# Mutating a minibinder against a DUF924 protein

The target is a DUF924 domain-containing protein from Colwelliaceae.

Target sequence: MSANIEKVIEFWFGEIKDQLSAAEKQQLWYQSTPQQDEQIRQQFEHLYEQACQGALDAWQRTAKGCMALIILLDQMPRNMYRGSKQAFMSDHVALKVCLHGLEQGFDRELQLVERCFFYHPLEHSEELKHQELCVVEFERLHQVYQGQAQQMFIRNGLDFAMKHRDIIAEFGRFPHRNKVLQRDSSAAELEYLKHGPSFGQ

Starting binder sequence: DKKESLLYKGMWYIAQYAAFMGKSSEEALKEGEKYFKEYKEKNPSVEELEKKLEEIKKAFEKALKEKGRTLRF

Co-folded model of the target and the binder:
């Protein structure tokens, strides 16, 4: 396994015990500081750029390689390019990696916390079929893992997957991205935006 | 079932809040488990659980805002 694959996985997940990362990683994922966002940029932006150029495509040969690519292409841009359209510009590349990994069964080789992030490119897609697949995959996890902390993590992820699916089912896109992507909002989307989630973007 | 889903969501927010306030990973999880056990035993209505969950979410979001943070998903 490439040392850079290990570096990405260790940074994002840390030590995994009983299928879950330590609670401190949830602070990184859901409450990152500007200092943490800059750390991600300093350490990983070069790898991100290589991934976008296809220079890391060989990483797709393994479950861990796909996982690292998904973190680089789906997650880290949201840290590095917060408030910019750049945060979303590699989502389609991450989605291709996710779909490839699903075809190979690579998600099933990963620990629970990794699998939950493996599916995030589906959750970020503006296509309903990917949204529905994301919900199905979280429902499968719910049936497999029985620990109370594991169930807590899965059920929270399923709730977010269903919220994302419902937005795409209603609008066909994420209205909270319209401003950054310079897309005109419809009247229905403007009404939704008064009270709808932005997911920190 | 709806009640169980609400219990797990409350457990998650309690654990997140405890960790934000400086508790270790293990201590934060134990606080969430204590909430889950207590509210499972009380067996309140869905409406009461939803109200309690909103109270927990508001308290955590207020604490985050005091440090210039928001939840990001």
């Amino acid at each position: 396994m490439s040392a850079n694959i290990e570096k990405v996985i260790e940074f994002w997940f840390g030590e995994i015990k009983d299928q879950l990362s330590a609670a401190e990683k949830q602070q990184l994922w859901y409450q990152s500081t500007p200092q943490q966002d800059e750390q991600i940029r300093q350490q990983f932006e070069h790898l991100y750029e290589q991934a976008c150029q296809g220079a890391l495509d060989a990483w797709q040969r393994t479950a861990k390689g796909c996982m690292a690519l998904i973190i680089l292409l789906d997650q880290m841009p949201r840290n590095m390019y917060r408030g910019s359209k750049q945060a979303f510009m590699s989502d389609h590349v991450a989605l291709k990696v996710c779909l490839h990994g699903l075809e190979q069964g690579f998600d099933r080789e990963l620990q629970l916390v990794e699998r939950c992030f493996f599916y995030h490119p589906l959750e970020h897609s503006e296509e309903l079929k990917h949204q529905e697949l994301c919900v199905v995959e979280f429902e499968r996890l719910h049936q497999v893992y029985q620990g109370q902390a594991q169930q807590m993590f899965i059920r929270n992820g399923l709730d977010f997957a269903m919220k994302h699916r419902d937005i795409i089912a209603e609008f066909g896109r994420f209205p909270h991205r319209n401003k950054v992507l310079q897309r005109d909002s419809s009247a229905a989307e403007l009404e939704y935006l008064k009270h709808g989630p932005s997911f920190g973007q | 079932d709806k009640k169980e889903s609400l219990l797990y969501k409350g457990m998650w927010y309690i654990a997140q809040y405890a960790a934000f306030m400086g508790k270790s990973s293990e201590e934060a999880l134990k606080e969430g488990e204590k909430y889950f056990k207590e509210y499972k035993e009380k067996n309140p209505s869905v409406e009461e659980l939803e109200k309690k969950l909103e109270e927990i979410k508001k308290a955590f979001e207020k604490a985050l805002k005091e440090k210039g943070r928001t939840l990001r998903f």

Every complex described here is modeled, and every binding outcome is a prediction rather than a measurement.

## Step 1: L29K/F73P

Mutating the binder with L29K/F73P has essentially no predicted effect on binding. L29, in helix 2, packs against target A149, whereas lysine makes no lasting contact. At the binder's C-terminus, proline keeps the contact with target F160 and trades target Y30 for F199. Binder R69 also gains a hydrogen bond to the backbone of target Q31. Gains and losses may cancel, and the starting design remains the incumbent.

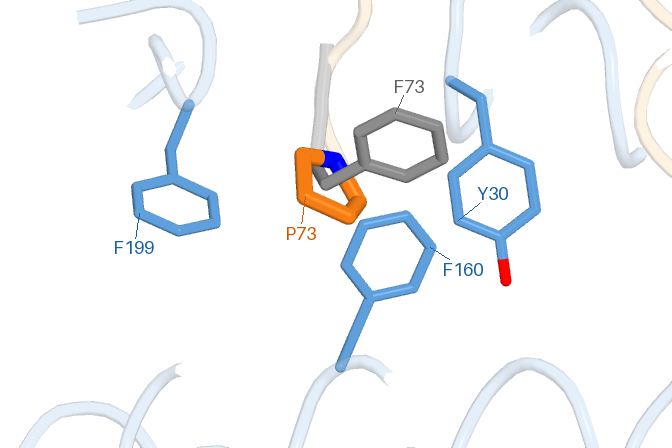
F73P beside target Y30, F160 and F199, with the old side chain in gray, the new one in orange and target residues in blue. Here and below, any dashes link polar atoms that lie close in one sampled model; the discussion ignores those that don't recur across predictions.

## Step 2: F36L

Predicted binding after F36L is weaker. F36, in helix 2, only grazes target Q148. Leucine packs against it, but binder S25 loses its hydrogen bond to the backbone of target A23. The aromatic ring may help hold the binder's helices in position, so the mutation is dropped despite its new contact.

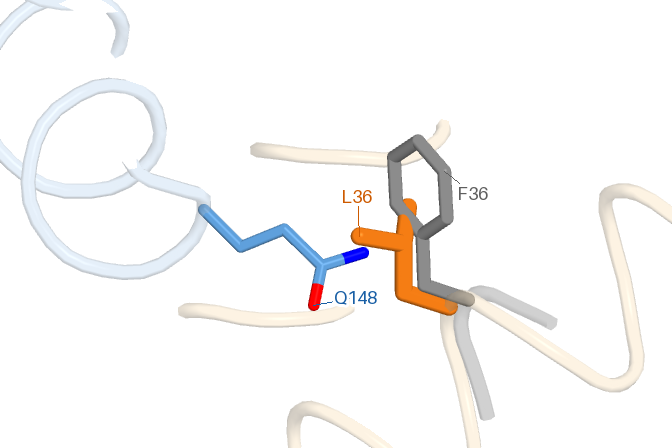
F36L with target Q148.

## Step 3: Y39L

The predicted affinity of Y39L is improved. Neither tyrosine nor leucine at this helix 2 position has a stable contact with the target, so the interface offers no explanation. Leucine favors helices and may suit the binder's own fold better. Y39L joins the incumbent.

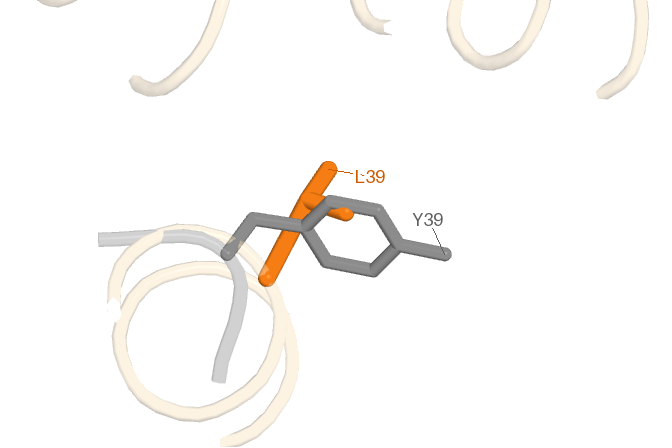
Y39L, with no target residue near enough to draw.

## Step 4: L64M

According to the structural model, L64M decreases binding to the target. L64, in helix 3, rests against target Q31, and the more flexible methionine does not sustain that contact. Binder Q16 gains a hydrogen bond to target Q31, but binder S25 loses its hold on target A22 and A23. The swap seems to shift how the binder sits, and leucine stays.

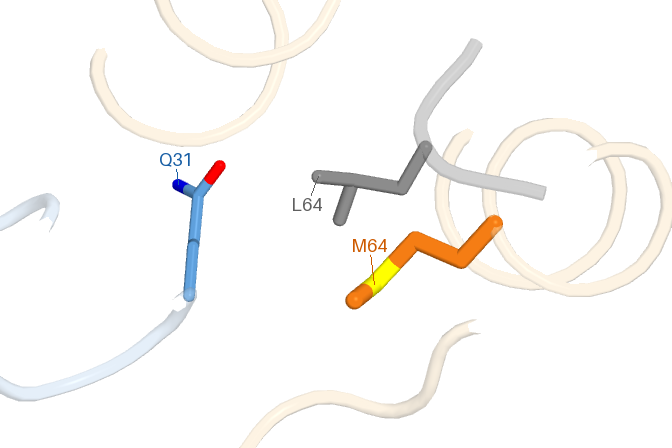
L64M with target Q31.

## Step 5: F73H

F73H is predicted to be favorable. The terminal phenylalanine packs against target Y30, F160 and F199 and forms a backbone-to-backbone hydrogen bond with F199. Histidine keeps all of this except the F199 packing, while binder L71 and R72 now settle against target Y30. Its smaller ring may give the tail room to fit this aromatic patch. As the proline in step 1 also suggests, phenylalanine is not essential here. F73H is carried forward.

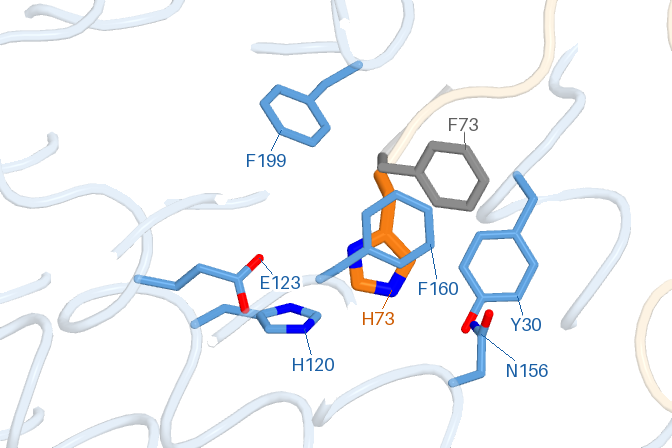
F73H among target Y30, H120, E123, N156, F160 and F199.

## Step 6: E4G

Binding after E4G is expected to be weaker. E4, near the start of helix 1, forms a salt bridge with target R155, which glycine hardly reaches. Losing the charge pair is the likely cost, and glycine may also loosen the helix. The incumbent keeps E4.

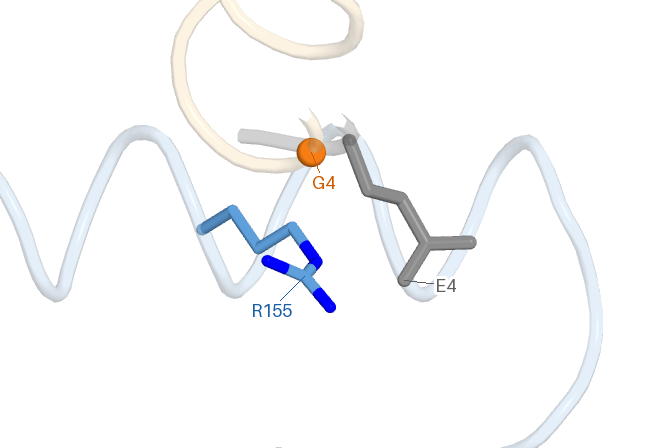
E4G with target R155.

## Step 7: L71F

For L71F, modeled affinity is compromised. Both leucine and phenylalanine at this tail position pack against target Y30, so the contacts do not account for the decline. The larger, stiffer side chain may fit less comfortably, and L71 is retained.

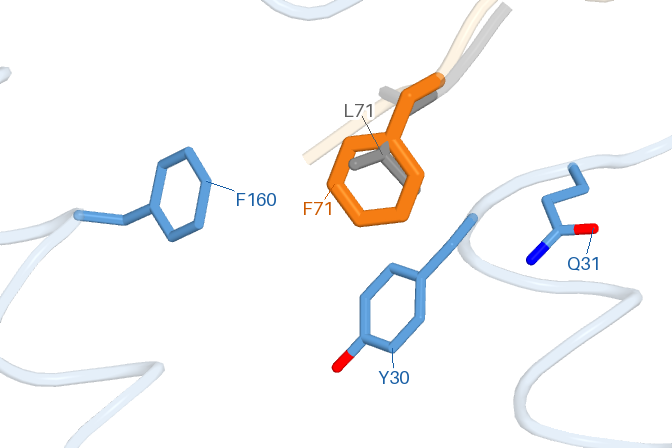
L71F near target Y30, Q31 and F160.

## Step 8: A19I/N43G

In the structural model, A19I/N43G increases binding to the target. A19, in helix 1, just brushes target A23, whereas isoleucine packs against target A23, Q26 and Q27. Position 43 lies in a loop and stays off the interface with either residue. Binder A15 gains packing on target M152, and binder Q16 a backbone hydrogen bond to target Q31, although binder L64 loses contact with Q31.

Filling a gap with a branched hydrophobic side chain is a plausible source of the gain, but glycine could also ease the loop's turn. Neither mutation can be credited alone, and both enter the incumbent.

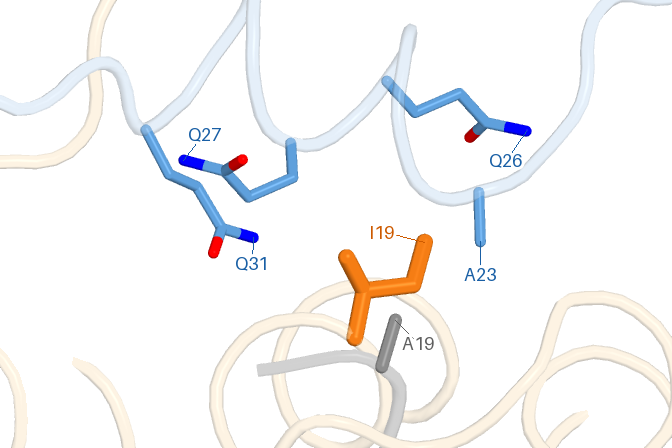
A19I against target A23, Q26, Q27 and Q31.

## Step 9: S5D/P44A

S5D/P44A is predicted to be highly unfavorable. In the incumbent, S5 in helix 1 lies at the fringe of target R155, and P44 sits in a loop with no steady target contact. The variant cannot be placed reliably on the target, leaving no new contacts to interpret. This step cannot separate the two mutations, and neither is kept.

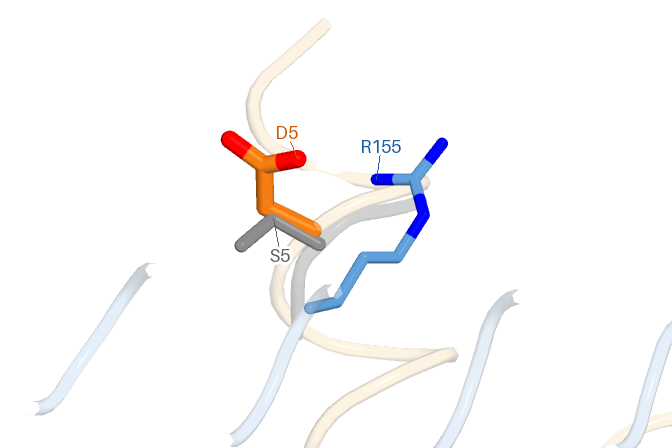
S5D near target R155, with the variant overlaid on the earlier design's pose.

## Step 10: S5D

Predicted binding after S5D alone is much weaker. Aspartate turns serine's marginal contact with target R155 into a salt bridge. However, binder A15 leaves target M152, and binder H73 loses both its packing on target Y30 and its backbone bond to target F199. A second acid beside binder E4 may pull the binder out of alignment. S5D is discarded, and it could by itself explain the decline in step 9.

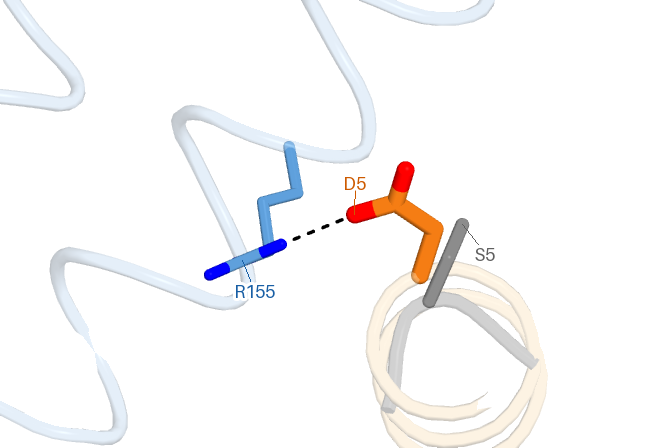
S5D with target R155.

## Step 11: W12F

The computed affinity of W12F is severely compromised. W12 projects from helix 1 to pack against target Y30, M152 and N156. With phenylalanine, the model finds no dependable binding arrangement. The smaller ring probably cannot span the surface that the indole covers, which points to W12 as an anchor. It stays.

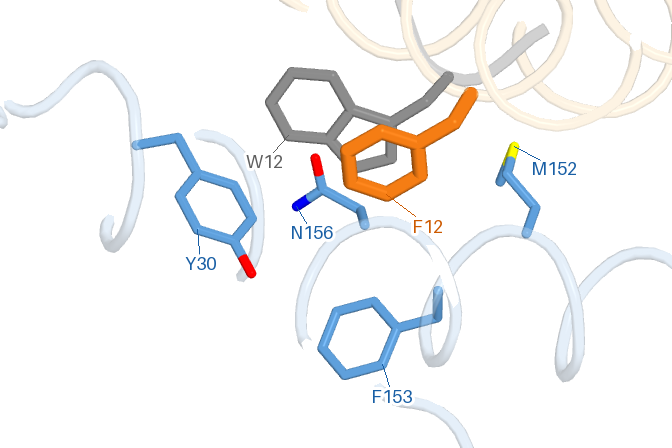
W12F among target Y30, M152, F153 and N156, with the variant superimposed on the earlier design's pose.

## Step 12: S5D/A28S

According to the model, S5D/A28S sharply decreases binding. D5 again pairs with target R155, while position 28 in helix 2 makes no stable target contact as alanine or serine. Packing disappears between binder A15 and target M152, binder I19 and target Q26, and binder L29 and target A149. A28S does not rescue the aspartate, and the incumbent stands.

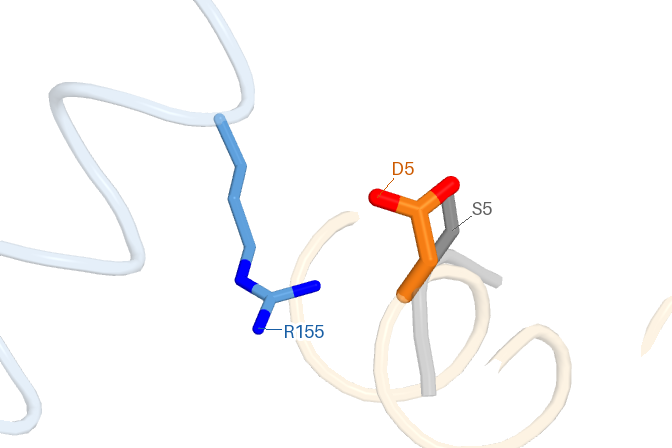
S5D from the S5D/A28S variant, beside target R155.

## Step 13: I19Q

I19Q has a strongly unfavorable predicted effect. Of isoleucine's partners, target A23, Q26 and Q27, glutamine keeps only Q27. Binder A15 and L29 also lose their packing. Although this patch contains glutamines, it seems to prefer compact nonpolar bulk, which can rest against their methylene groups. This supports a role for isoleucine in step 8, and I19 remains.

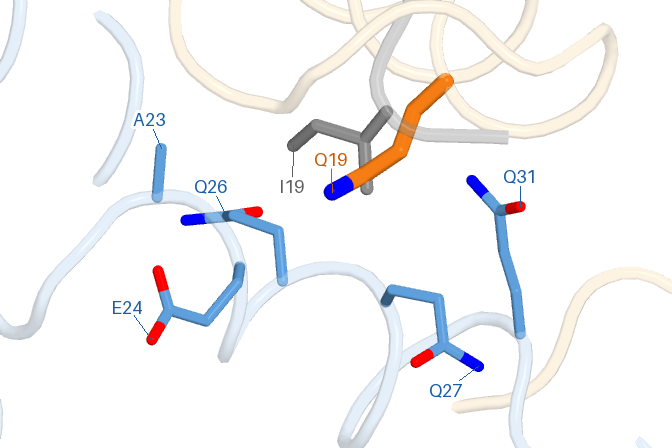
I19Q near target A23, E24, Q26, Q27 and Q31.

## Step 14: Q16H

Binding after Q16H is predicted to be far weaker. Q16, in helix 1, hydrogen bonds to target Q26 and Q31, and the histidine variant yields no trustworthy complex. Histidine can form hydrogen bonds too, but its rigid ring probably cannot reproduce the reach and geometry of the glutamine amide. Q16 is kept.

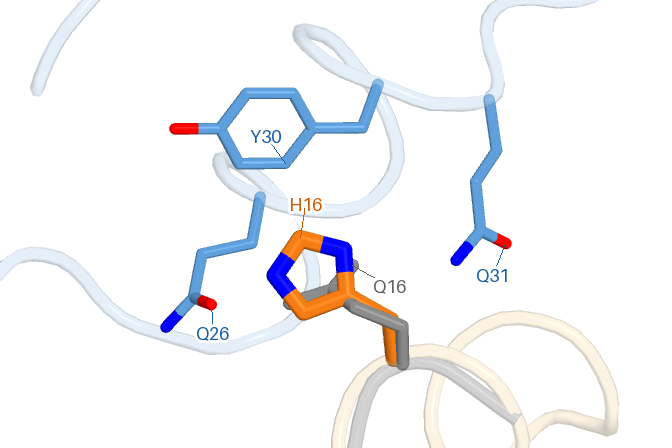
Q16H near target Q26, Y30 and Q31, with the variant laid over the earlier design's pose.

## Step 15: E33T

Modeled affinity for E33T is essentially unaltered. Glutamate and threonine at this helix 2 position both only skim target Q148, and the loss of packing between binder K9 and target D159 has no evident cost. The charge at position 33 appears dispensable, but with no gain the incumbent is unchanged.

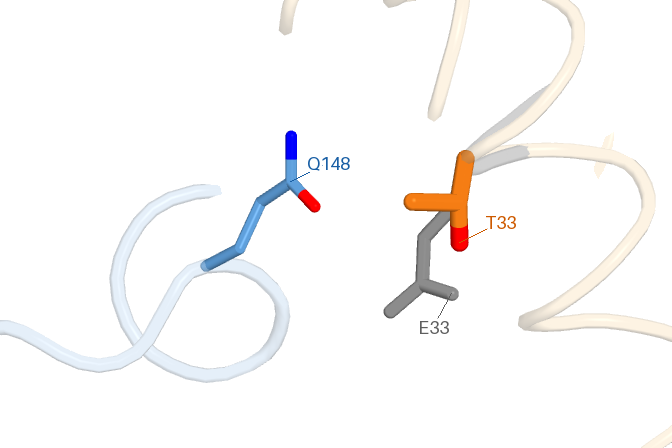
E33T with target Q148.

## Step 16: F20D/E33D

The structural model indicates that F20D/E33D greatly decreases binding. D33 gains a hydrogen bond to target Q148, while position 20 in helix 1 remains in glancing contact with target Q31. Binder A15, I19 and L29 lose packing on target M152, Q26 and A149, respectively. Aspartate is a poor helix former, and removing F20 may also weaken the binder's internal packing. Either mutation could be responsible, and both are dropped.

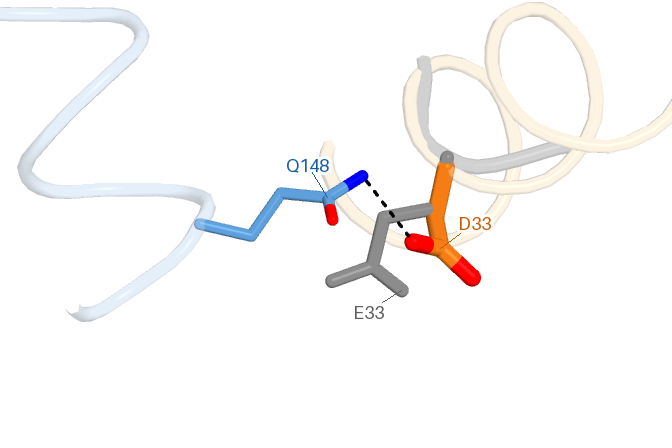
E33D with target Q148.

## The resulting design

The best design is the incumbent from step 8. It carries A19I/Y39L/N43G/F73H, has a confidently modeled interface and is predicted to bind far better than the starting design.

Final binder sequence: DKKESLLYKGMWYIAQYAIFMGKSSEEALKEGEKYFKELKEKGPSVEELEKKLEEIKKAFEKALKEKGRTLRH

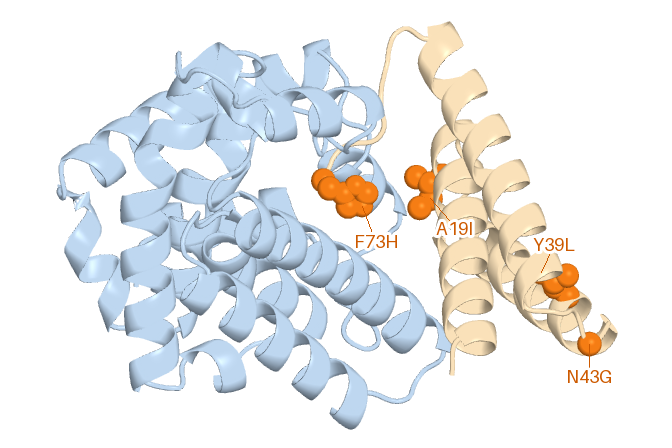
The whole final complex, with the target in pale blue, the binder in pale orange and side chains that differ from the start as orange spheres.

## What this target wants from a binder

The predictions favor an interface built on binder helix 1. Its key residues are tryptophan at 12 against target Y30, M152 and N156, glutamine at 16 bonding to target Q26 and Q31, and a branched hydrophobe at 19 covering target A23, Q26 and Q27. Glutamate at 4 pairs with target R155. Binder Y8 and M11 pack around target Q148 and M152, and binder K9 pairs with target D159, though these positions are untested.

In the binder's tail, the models prefer leucine at 71 and histidine at 73 over phenylalanine for meeting target Y30. Between them, the untested R72 bonds to the backbone of target Y30 and forms a salt bridge with target D37. Elsewhere in the binder, F36, L39 and L64 are favored over the alternatives tried, while position 33 tolerates threonine.

The predictions argue against shrinking W12, putting histidine at 16 or glutamine at 19, removing the acid at 4, adding aspartate at 5, or placing aspartates at both 20 and 33. New salt bridges and hydrogen bonds appear to be a poor trade when they come at the expense of existing packing.